Editing a nanobody against an Apple domain-containing protein

The target is an Apple domain-containing protein from Gammaproteobacteria: MFKLNSLIALFAFSIFAVEADTLNFEMKEDISLSGKIATVKTSSKYKSVAGCAALCESKNSCAAFVLNTKAGSCSILKTVTKESTKKGSTSGIKS

The starting nanobody, numbered sequentially along its chain: QVQLQESGGGLVQAGGSLRLSCAASGNILVIYDVGWYRQAPGKEREFVAAILGNGEPNYADSVKGRFTISRDNAKNTVYLQMNSLKPEDTAVYYCASLSLGYWGQGTQVTVSS

Predicted complex (target, then binder):
């Protein structure tokens, strides 16, 4: 009984922690997005999926983000008008 | 191989105008967004203007009303018309397609006054 409660709590905590980084996004691997740009960041803080997603969440006008590792850019989009297959890009559309 | 080549930078007095050109290799402008970005010394690179593959333009708030982006598909070239230039517009201006993952080499714009 007591050990079973501890296992359930760890499992629930692990599930929640795994989902927290991209909870508000429909994530798309190897997809780039086109649309109206709100801002673009090229500093190292924003060159990760977590950093780029957090920047998008911090802006009410953000509809999506695109992390392009070749360009070294985090793009914050106000609109999404097109998706394209692009190896090395990770995108998230805010849900 | 796609290449983007900027030209038209230079020295201009405050209140003046310049037109930047970005010549693209290949016929990519009808498919991909192409835009202008700028970097002043000691600052992060920032968005200026972009034109989408469908021809729709968008602008940073700081340049709206002063800058106009346009495209000439026959010349495979994107233009940035910069009017009412201010000293704070001084920067290296880069042409880029971030969906393609490519930056041009940059052109210097210096606004004196």
């Amino acid at each position: 009984m007591f050990k079973l409660n501890s296992l359930i709590a760890l499992f629930a905590f692990s599930i929640f922690a795994v989902e927290a980084d991209t909870l508000n996004f429909e994530m798309k691997e190897d997809i780039s997005l086109s649309g109206k740009i709100a801002t673009v960041k090229t500093s190292s803080k924003y060159k990760s999926v977590a950093g780029c997603a957090a920047l998008c969440e911090s802006k009410n006008s953000c509809a999506a983000f695109v992390l392009n590792t070749k360009a070294g850019s985090c793009s914050i989009l106000k609109t999404v008008t097109k998706e394209s297959t692009k190896k090395g890009s990770t995108s998230g559309i805010k849900s | 191989q796609v290449q983007l080549q900027e030209s038209g930078g230079g020295l201009v007095q405050a209140g003046g105008s310049l037109r930047l050109s970005c010549a693209a290799s290949g016929n990519i402008l009808v498919i991909y967004d192409v835009g202008w970005y700028r970097q002043a010394p000691g600052k992060e690179r920032e968005f200026v203007a972009a034109i989408l593959g469908n021809g729709e333009p968008n602008y940073a708030d700081s340049v709206k009303g002063r800058f106009t982006i346009s495209r000439d598909n026959a010349k495979n070239t994107v233009y940035l018309q910069m009017n009412s230039l201010k000293p704070e517009d001084t920067a290296v201006y880069y042409c880029a397609s971030l969906s393609l993952g490519y930056w041009g080499q940059g052109t210097q714009v210096t606004v004196s006054s």

All structures here are computed, and the effect of each edit is inferred from those predictions rather than measured.

1. Problem: Is p.Asp33Trp an edit I'd regret ordering? Solution: Probably; predicted binding gets far worse. In the template, the best design so far, CDR1's Asp33 only grazes target Ser34. With tryptophan, the model cannot place the nanobody reliably, suggesting that this light contact does not tolerate a bulky ring.

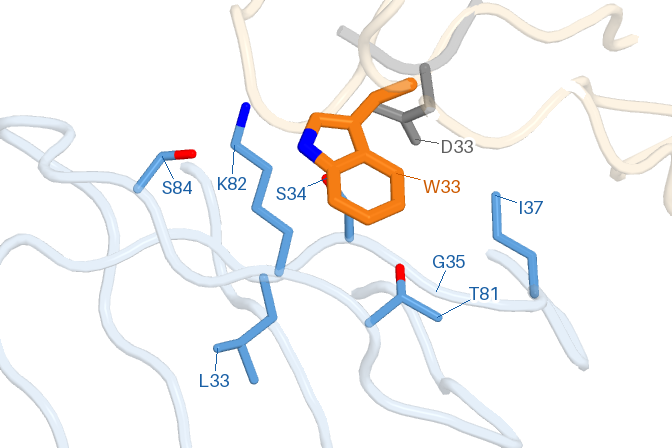
p.Asp33Trp laid onto the template's pose near target Ser34, Gly35 and Ile37, with the old side chain gray, the new one orange and target residues blue. Each close-up shows one of several predicted models, with close polar atoms joined by dashes; only those that persist from model to model count as bonds in the text.

2. Problem: Can p.Ser99Asp/p.Leu100Asn out-bind the template? Solution: No, it is predicted to fall far short. In CDR3, Ser99 brushes target Ser32, Asn68 and Lys86, while Leu100's backbone hydrogen-bonds to that lysine. The variant has no dependable pose, and neither edit can be blamed individually.

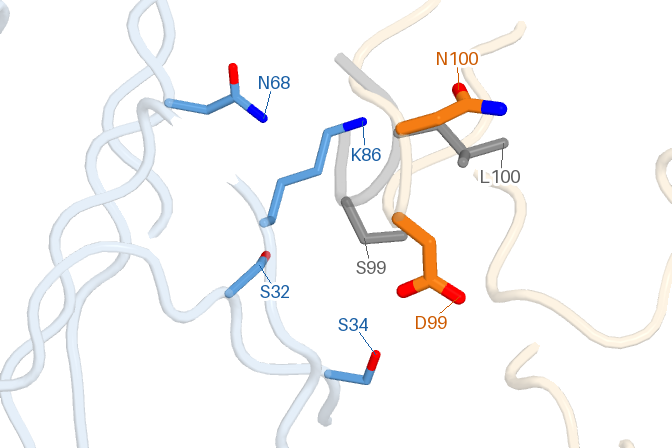
p.Ser99Asp/p.Leu100Asn laid onto the template's pose near target Ser32, Asn68 and Lys86.

3. Problem: Can I order p.Asn58Asp/p.Leu98Tyr without worrying about binding? Solution: No, predicted binding drops sharply. CDR2's Asn58 rests against target Lys36 and hydrogen-bonds to target Ile37's backbone. CDR3's Leu98 sits against target Val40 and makes a backbone hydrogen bond to target Asn68. Changing both leaves the complex uncertain.

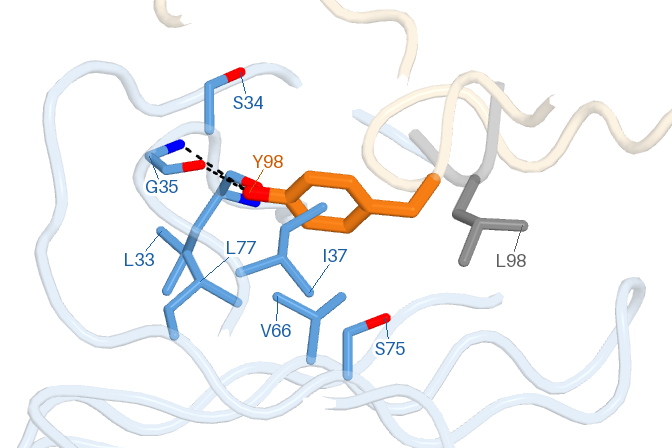
p.Leu98Tyr near target Ile37, Val66 and Leu77.

4. Problem: Would p.Leu52Val/p.Leu100Val/p.Gly101Arg compromise the nanobody's hold? Solution: Yes, severely, according to the model. CDR2's Leu52 lies against target Gly35, Leu100 bonds to target Lys86, and CDR3's Gly101 skims target Asn68, Lys70 and Ala71. No reliable pose emerges. Arginine might be repelled by those lysines, though the valines could also matter.

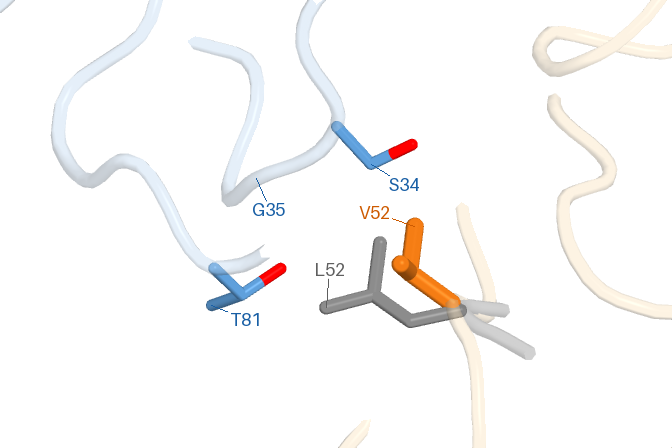
p.Leu52Val laid onto the template's pose near target Ser34, Gly35 and Thr81.

5. Problem: Would I regret ordering p.Leu98Asn? Solution: Probably; computed binding is much weaker. This edit alone unsettles the pose. Asparagine could still offer a backbone hydrogen bond to target Asn68, so the likelier loss is leucine's nonpolar fit against target Val40.

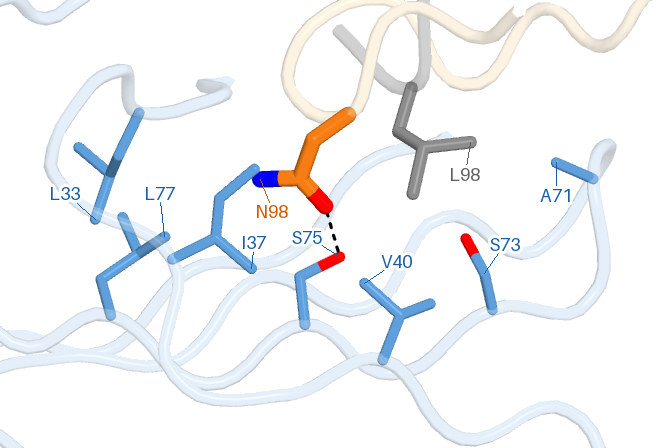
p.Leu98Asn near target Ile37, Val40 and Ser75.

6. Problem: Can p.Asp33Glu/p.Leu98Tyr/p.Ser99Ala beat the template? Solution: No, predicted binding is weaker. The edits alter light contacts at nanobody positions 33 and 99 and replace the leucine against target Val40 with a larger ring. Without a trustworthy pose, their effects cannot be separated.

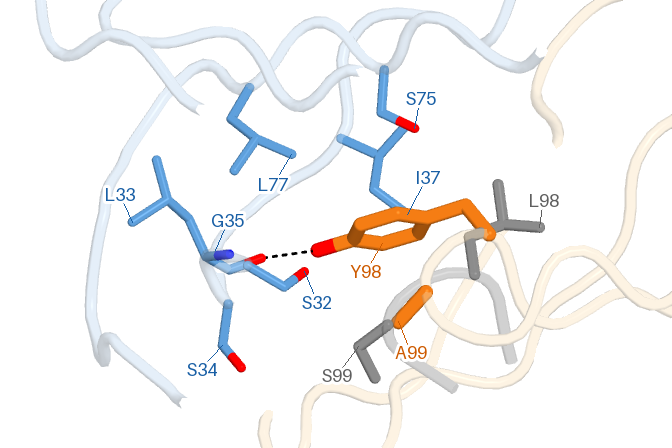
p.Leu98Tyr/p.Ser99Ala near target Ser32, Ile37 and Leu77.

7. Problem: Can I order p.Gly53Gln/p.Ser99Leu/p.Leu100Asn without losing binding? Solution: Yes, predicted binding improves, and this becomes the template. CDR2's Gly53 has no steady contact, whereas glutamine just reaches target Ser34 and Lys82. Leu99 settles against target Ser32, which serine only brushed, and Asn100 hydrogen-bonds to target Lys86. Fuller packing may help, but the edits share the credit. Asn100, also present in variant 2, is evidently tolerated in this company.

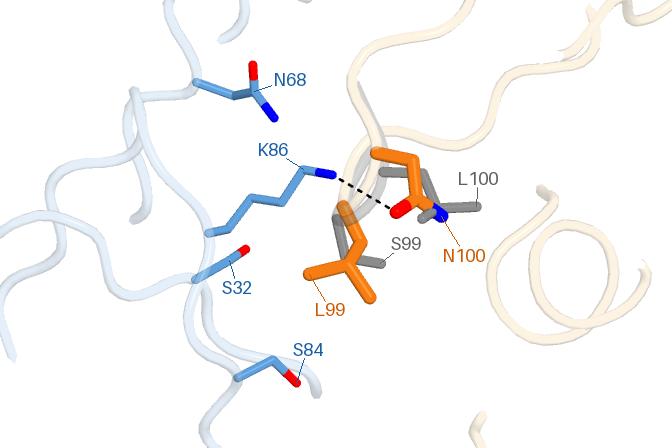
p.Ser99Leu/p.Leu100Asn near target Ser32, Ser84 and Lys86.

8. Problem: Would p.Leu52Val/p.Tyr102Asn loosen the hold? Solution: Yes, the modelled hold weakens greatly. Leu52 covers target Gly35 and Lys36, while CDR3's Tyr102 both leans on and hydrogen-bonds to target Lys70. The shorter replacements may not reach these partners, although the pose is too uncertain to tell.

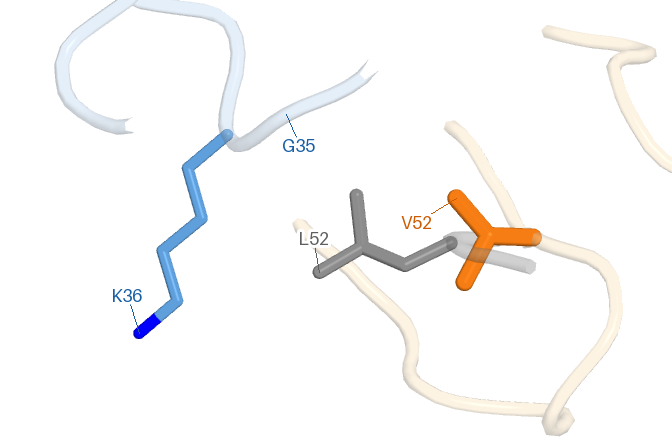
p.Leu52Val laid onto the template's pose near target Gly35 and Lys36.

9. Problem: Is p.Leu52Gly/p.Glu56Asn/p.Gly101Asp an order I'd regret? Solution: Probably; expected binding falls steeply. The edits remove the side chain against target Gly35, neutralize CDR2's Glu56 beside target Lys36, and add an acid near target Lys70. No convincing pose remains, so any charge attraction from Asp101 appears insufficient here.

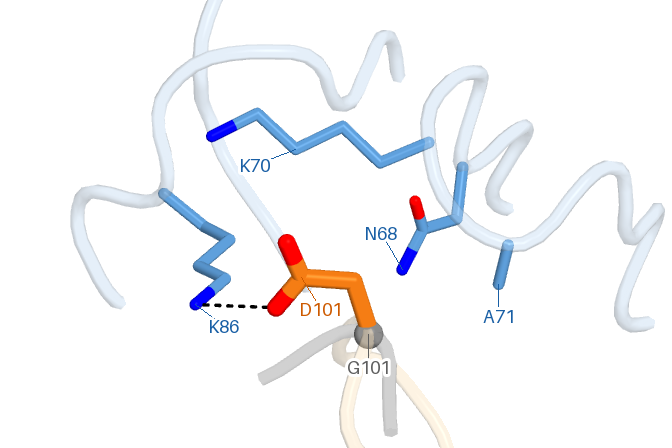
p.Gly101Asp near target Asn68, Lys70 and Lys86.

10. Problem: Can p.Ala50Met/p.Gly101Arg/p.Tyr102Ile outdo the template? Solution: No, it trails far behind in the prediction. CDR2's Ala50 lightly meets target Ile37. Beside target Lys70, arginine adds a like charge, and isoleucine lacks Tyr102's hydrogen-bonding hydroxyl. Either could hurt, but the model offers no firm pose to check.

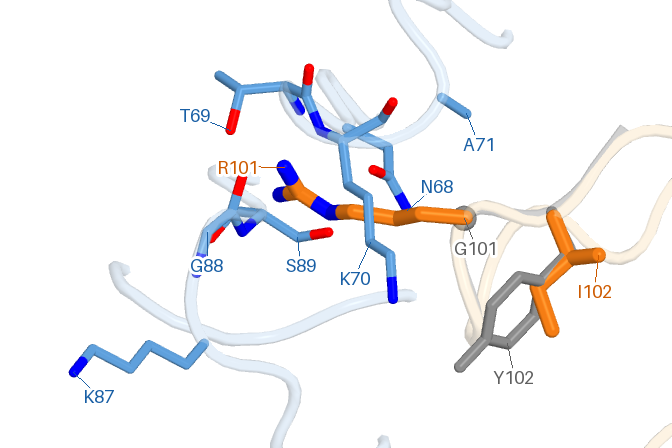
p.Gly101Arg/p.Tyr102Ile laid onto the template's pose near target Asn68, Lys70 and Ala71.

11. Problem: Can I order p.Ala50Met/p.Leu52Phe and expect binding to hold? Solution: No, predicted binding drops. Met50 presses against target Ile37, which alanine hardly reached. Phe52 keeps leucine's contact with target Gly35 but loses its packing on target Lys36. The trade seems unfavorable, though neither edit is tested alone.

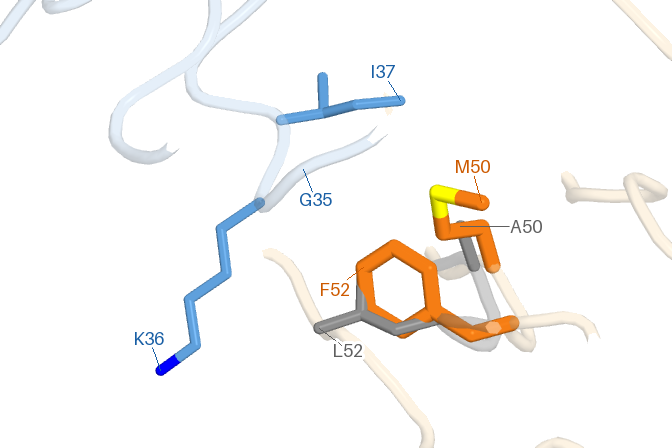
p.Ala50Met/p.Leu52Phe near target Gly35, Lys36 and Ile37.

12. Problem: Would p.Asn58Phe/p.Leu99Ser/p.Gly101Asp compromise the hold? Solution: Yes, heavily, in the prediction. Phenylalanine lacks the amide that suits Asn58 to target Ile37's backbone, and serine undoes the bulk against target Ser32. With Asp101 added as well, the pose is unresolved and the cause unclear.

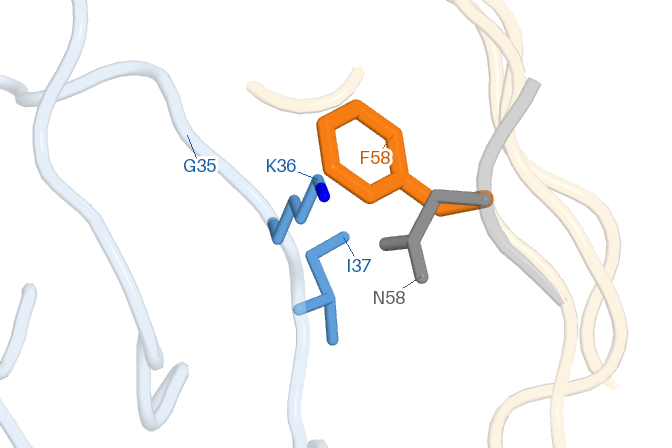
p.Asn58Phe laid onto the template's pose near target Gly35, Lys36 and Ile37.

13. Problem: Would I regret ordering p.Leu98Tyr by itself? Solution: Probably; modelled binding gets far worse. Tyrosine alone is enough to lose a reliable pose, which may help explain variants 3 and 6. Together with the asparagine result, this suggests the spot against target Val40 needs both leucine's size and its nonpolar character.

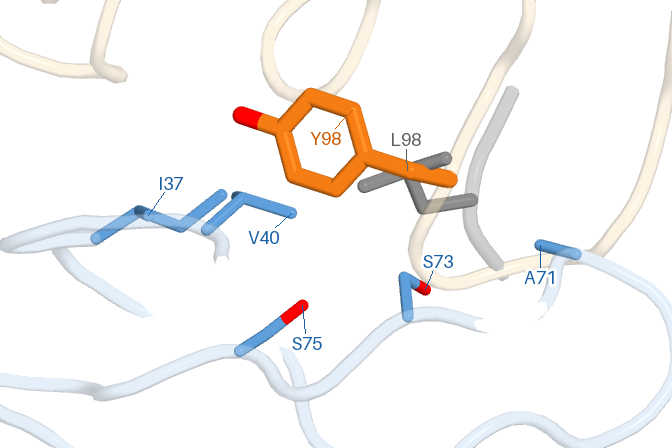
p.Leu98Tyr near target Ile37, Val40 and Ser73.

14. Problem: Can p.Leu99Met out-bind the template? Solution: Yes, it is predicted to, and it becomes the template. Both side chains lie against target Ser32, so the contacts do not explain the gain. Methionine's unbranched, flexible chain may simply fit this surface better.

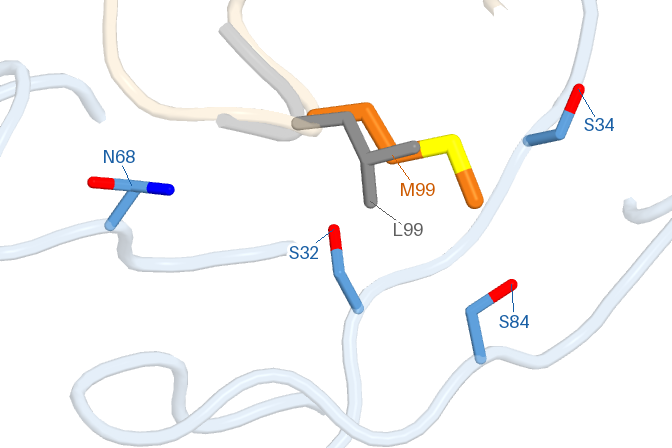
p.Leu99Met near target Ser32, Ser34 and Ser84.

15. Problem: Can I order p.Pro57Asp/p.Asn100Glu without worrying about binding? Solution: Yes, predicted binding improves, and both edits carry forward. In CDR2, Asp57 grazes target Lys36 much as proline does. Asn100 only skims target Asn68, Lys70 and Lys86 in the current template, whereas Glu100 makes a salt bridge and a backbone hydrogen bond to Lys86. Met99 also gains packing on target Ser84, while Glu56 loses a salt bridge to target Lys36. The new charge pair is a plausible cause, but Asp57 may contribute.

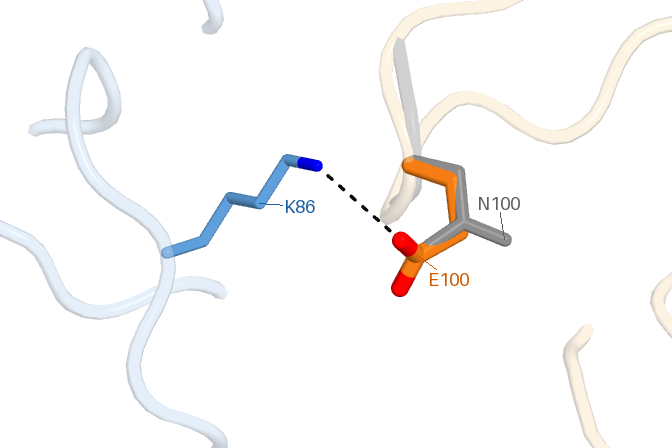
p.Asn100Glu beside target Lys86.

16. Problem: Would p.Asp57Thr/p.Glu100Gly weaken the hold? Solution: Yes, the computed hold is far weaker, with no settled pose. Both acids disappear, one near target Lys36 and the other paired with target Lys86. Glycine cannot form that salt bridge and may also make CDR3 floppier.

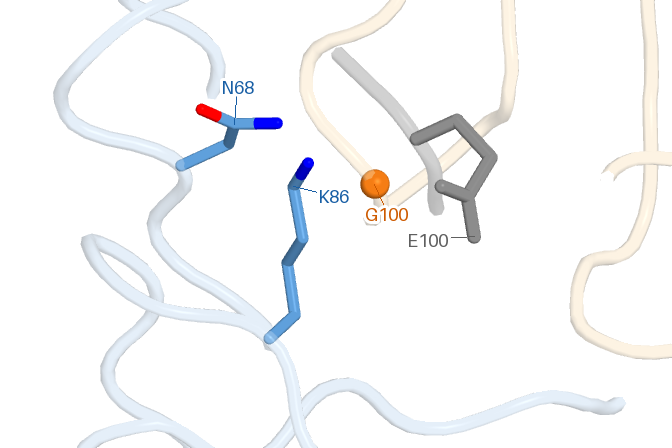
p.Glu100Gly near target Asn68 and Lys86.

17. Problem: Is p.Leu52Ile/p.Glu56Trp/p.Met99Val something I'd regret ordering? Solution: Probably; predicted binding declines sharply. The template's side chains rest on target Gly35, Lys36 and Ser84, respectively. Isoleucine branches earlier, tryptophan swaps charge for bulk, and valine has less reach. The uncertain pose cannot show which matters most.

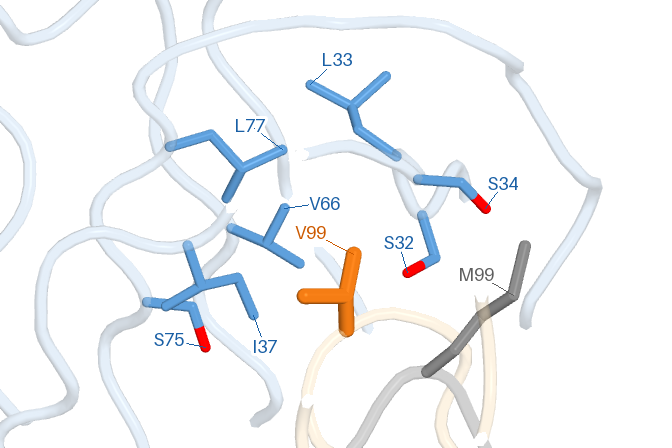
p.Met99Val near target Ser32, Leu33 and Ser34.

18. Problem: Can p.Ala50Ser/p.Leu52Tyr/p.Glu100Leu beat the template? Solution: No, it is predicted to fall far short and has no credible pose. Serine adds polarity beside target Ile37, tyrosine adds bulk at target Gly35, and leucine cannot pair with target Lys86's charge. Any of these could contribute.

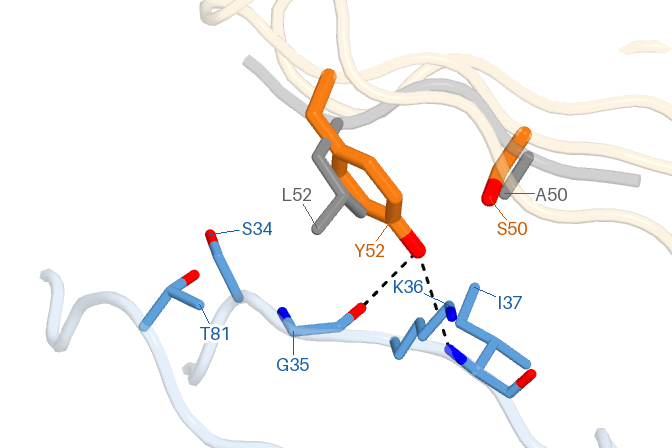
p.Ala50Ser/p.Leu52Tyr near target Gly35, Lys36 and Ile37.

The best design is variant 15, carrying p.Gly53Gln/p.Pro57Asp/p.Ser99Met/p.Leu100Glu relative to the start. Its interface is confidently modelled, and its predicted binding is far better than the starting nanobody's.

Its sequence is: QVQLQESGGGLVQAGGSLRLSCAASGNILVIYDVGWYRQAPGKEREFVAAILQNGEDNYADSVKGRFTISRDNAKNTVYLQMNSLKPEDTAVYYCASLMEGYWGQGTQVTVSS

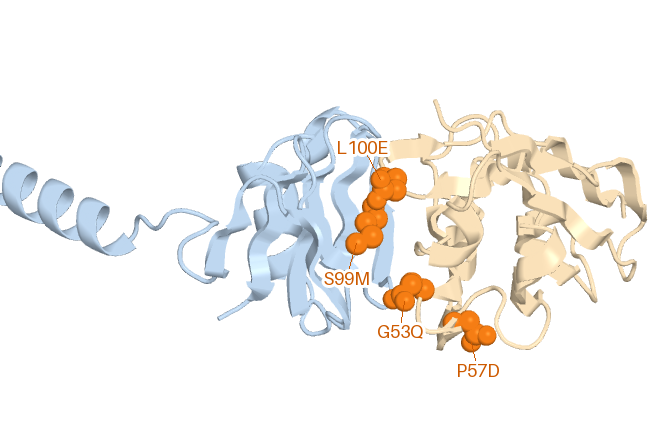
The final complex, with the target pale blue, the nanobody pale orange and side chains that differ from the start as orange spheres.

What does this target want from a binder? The predictions favor nonpolar packing on its exposed strands and adjoining loops, with acidic or hydrogen-bonding partners for its lysines. In CDR3, that means Leu98 against target Val40, a flexible Met99 against target Ser84, Glu100 paired with target Lys86, and Tyr102 along target Lys70. In CDR2, Leu52 covers target Gly35, Glu56 and Asn58 flank target Lys36, and Asn58 bonds to target Ile37's backbone. CDR1's Asp33 hydrogen-bonds to target Ser34.

The framework contributes too, although no variant tests it. Tyr37 meets target Val40, Phe47 meets target Ile37, Glu44 pairs with target Lys41, and Trp103 rests on target Thr42 and Ala71.

The clearest edits to avoid are tryptophan at nanobody position 33 and asparagine or tyrosine at 98, each heavily disfavored on its own. The predictions also favor keeping Ala50, Leu52, Asn58, Glu100, Gly101 and Tyr102, though every variant replacing them carries other edits too.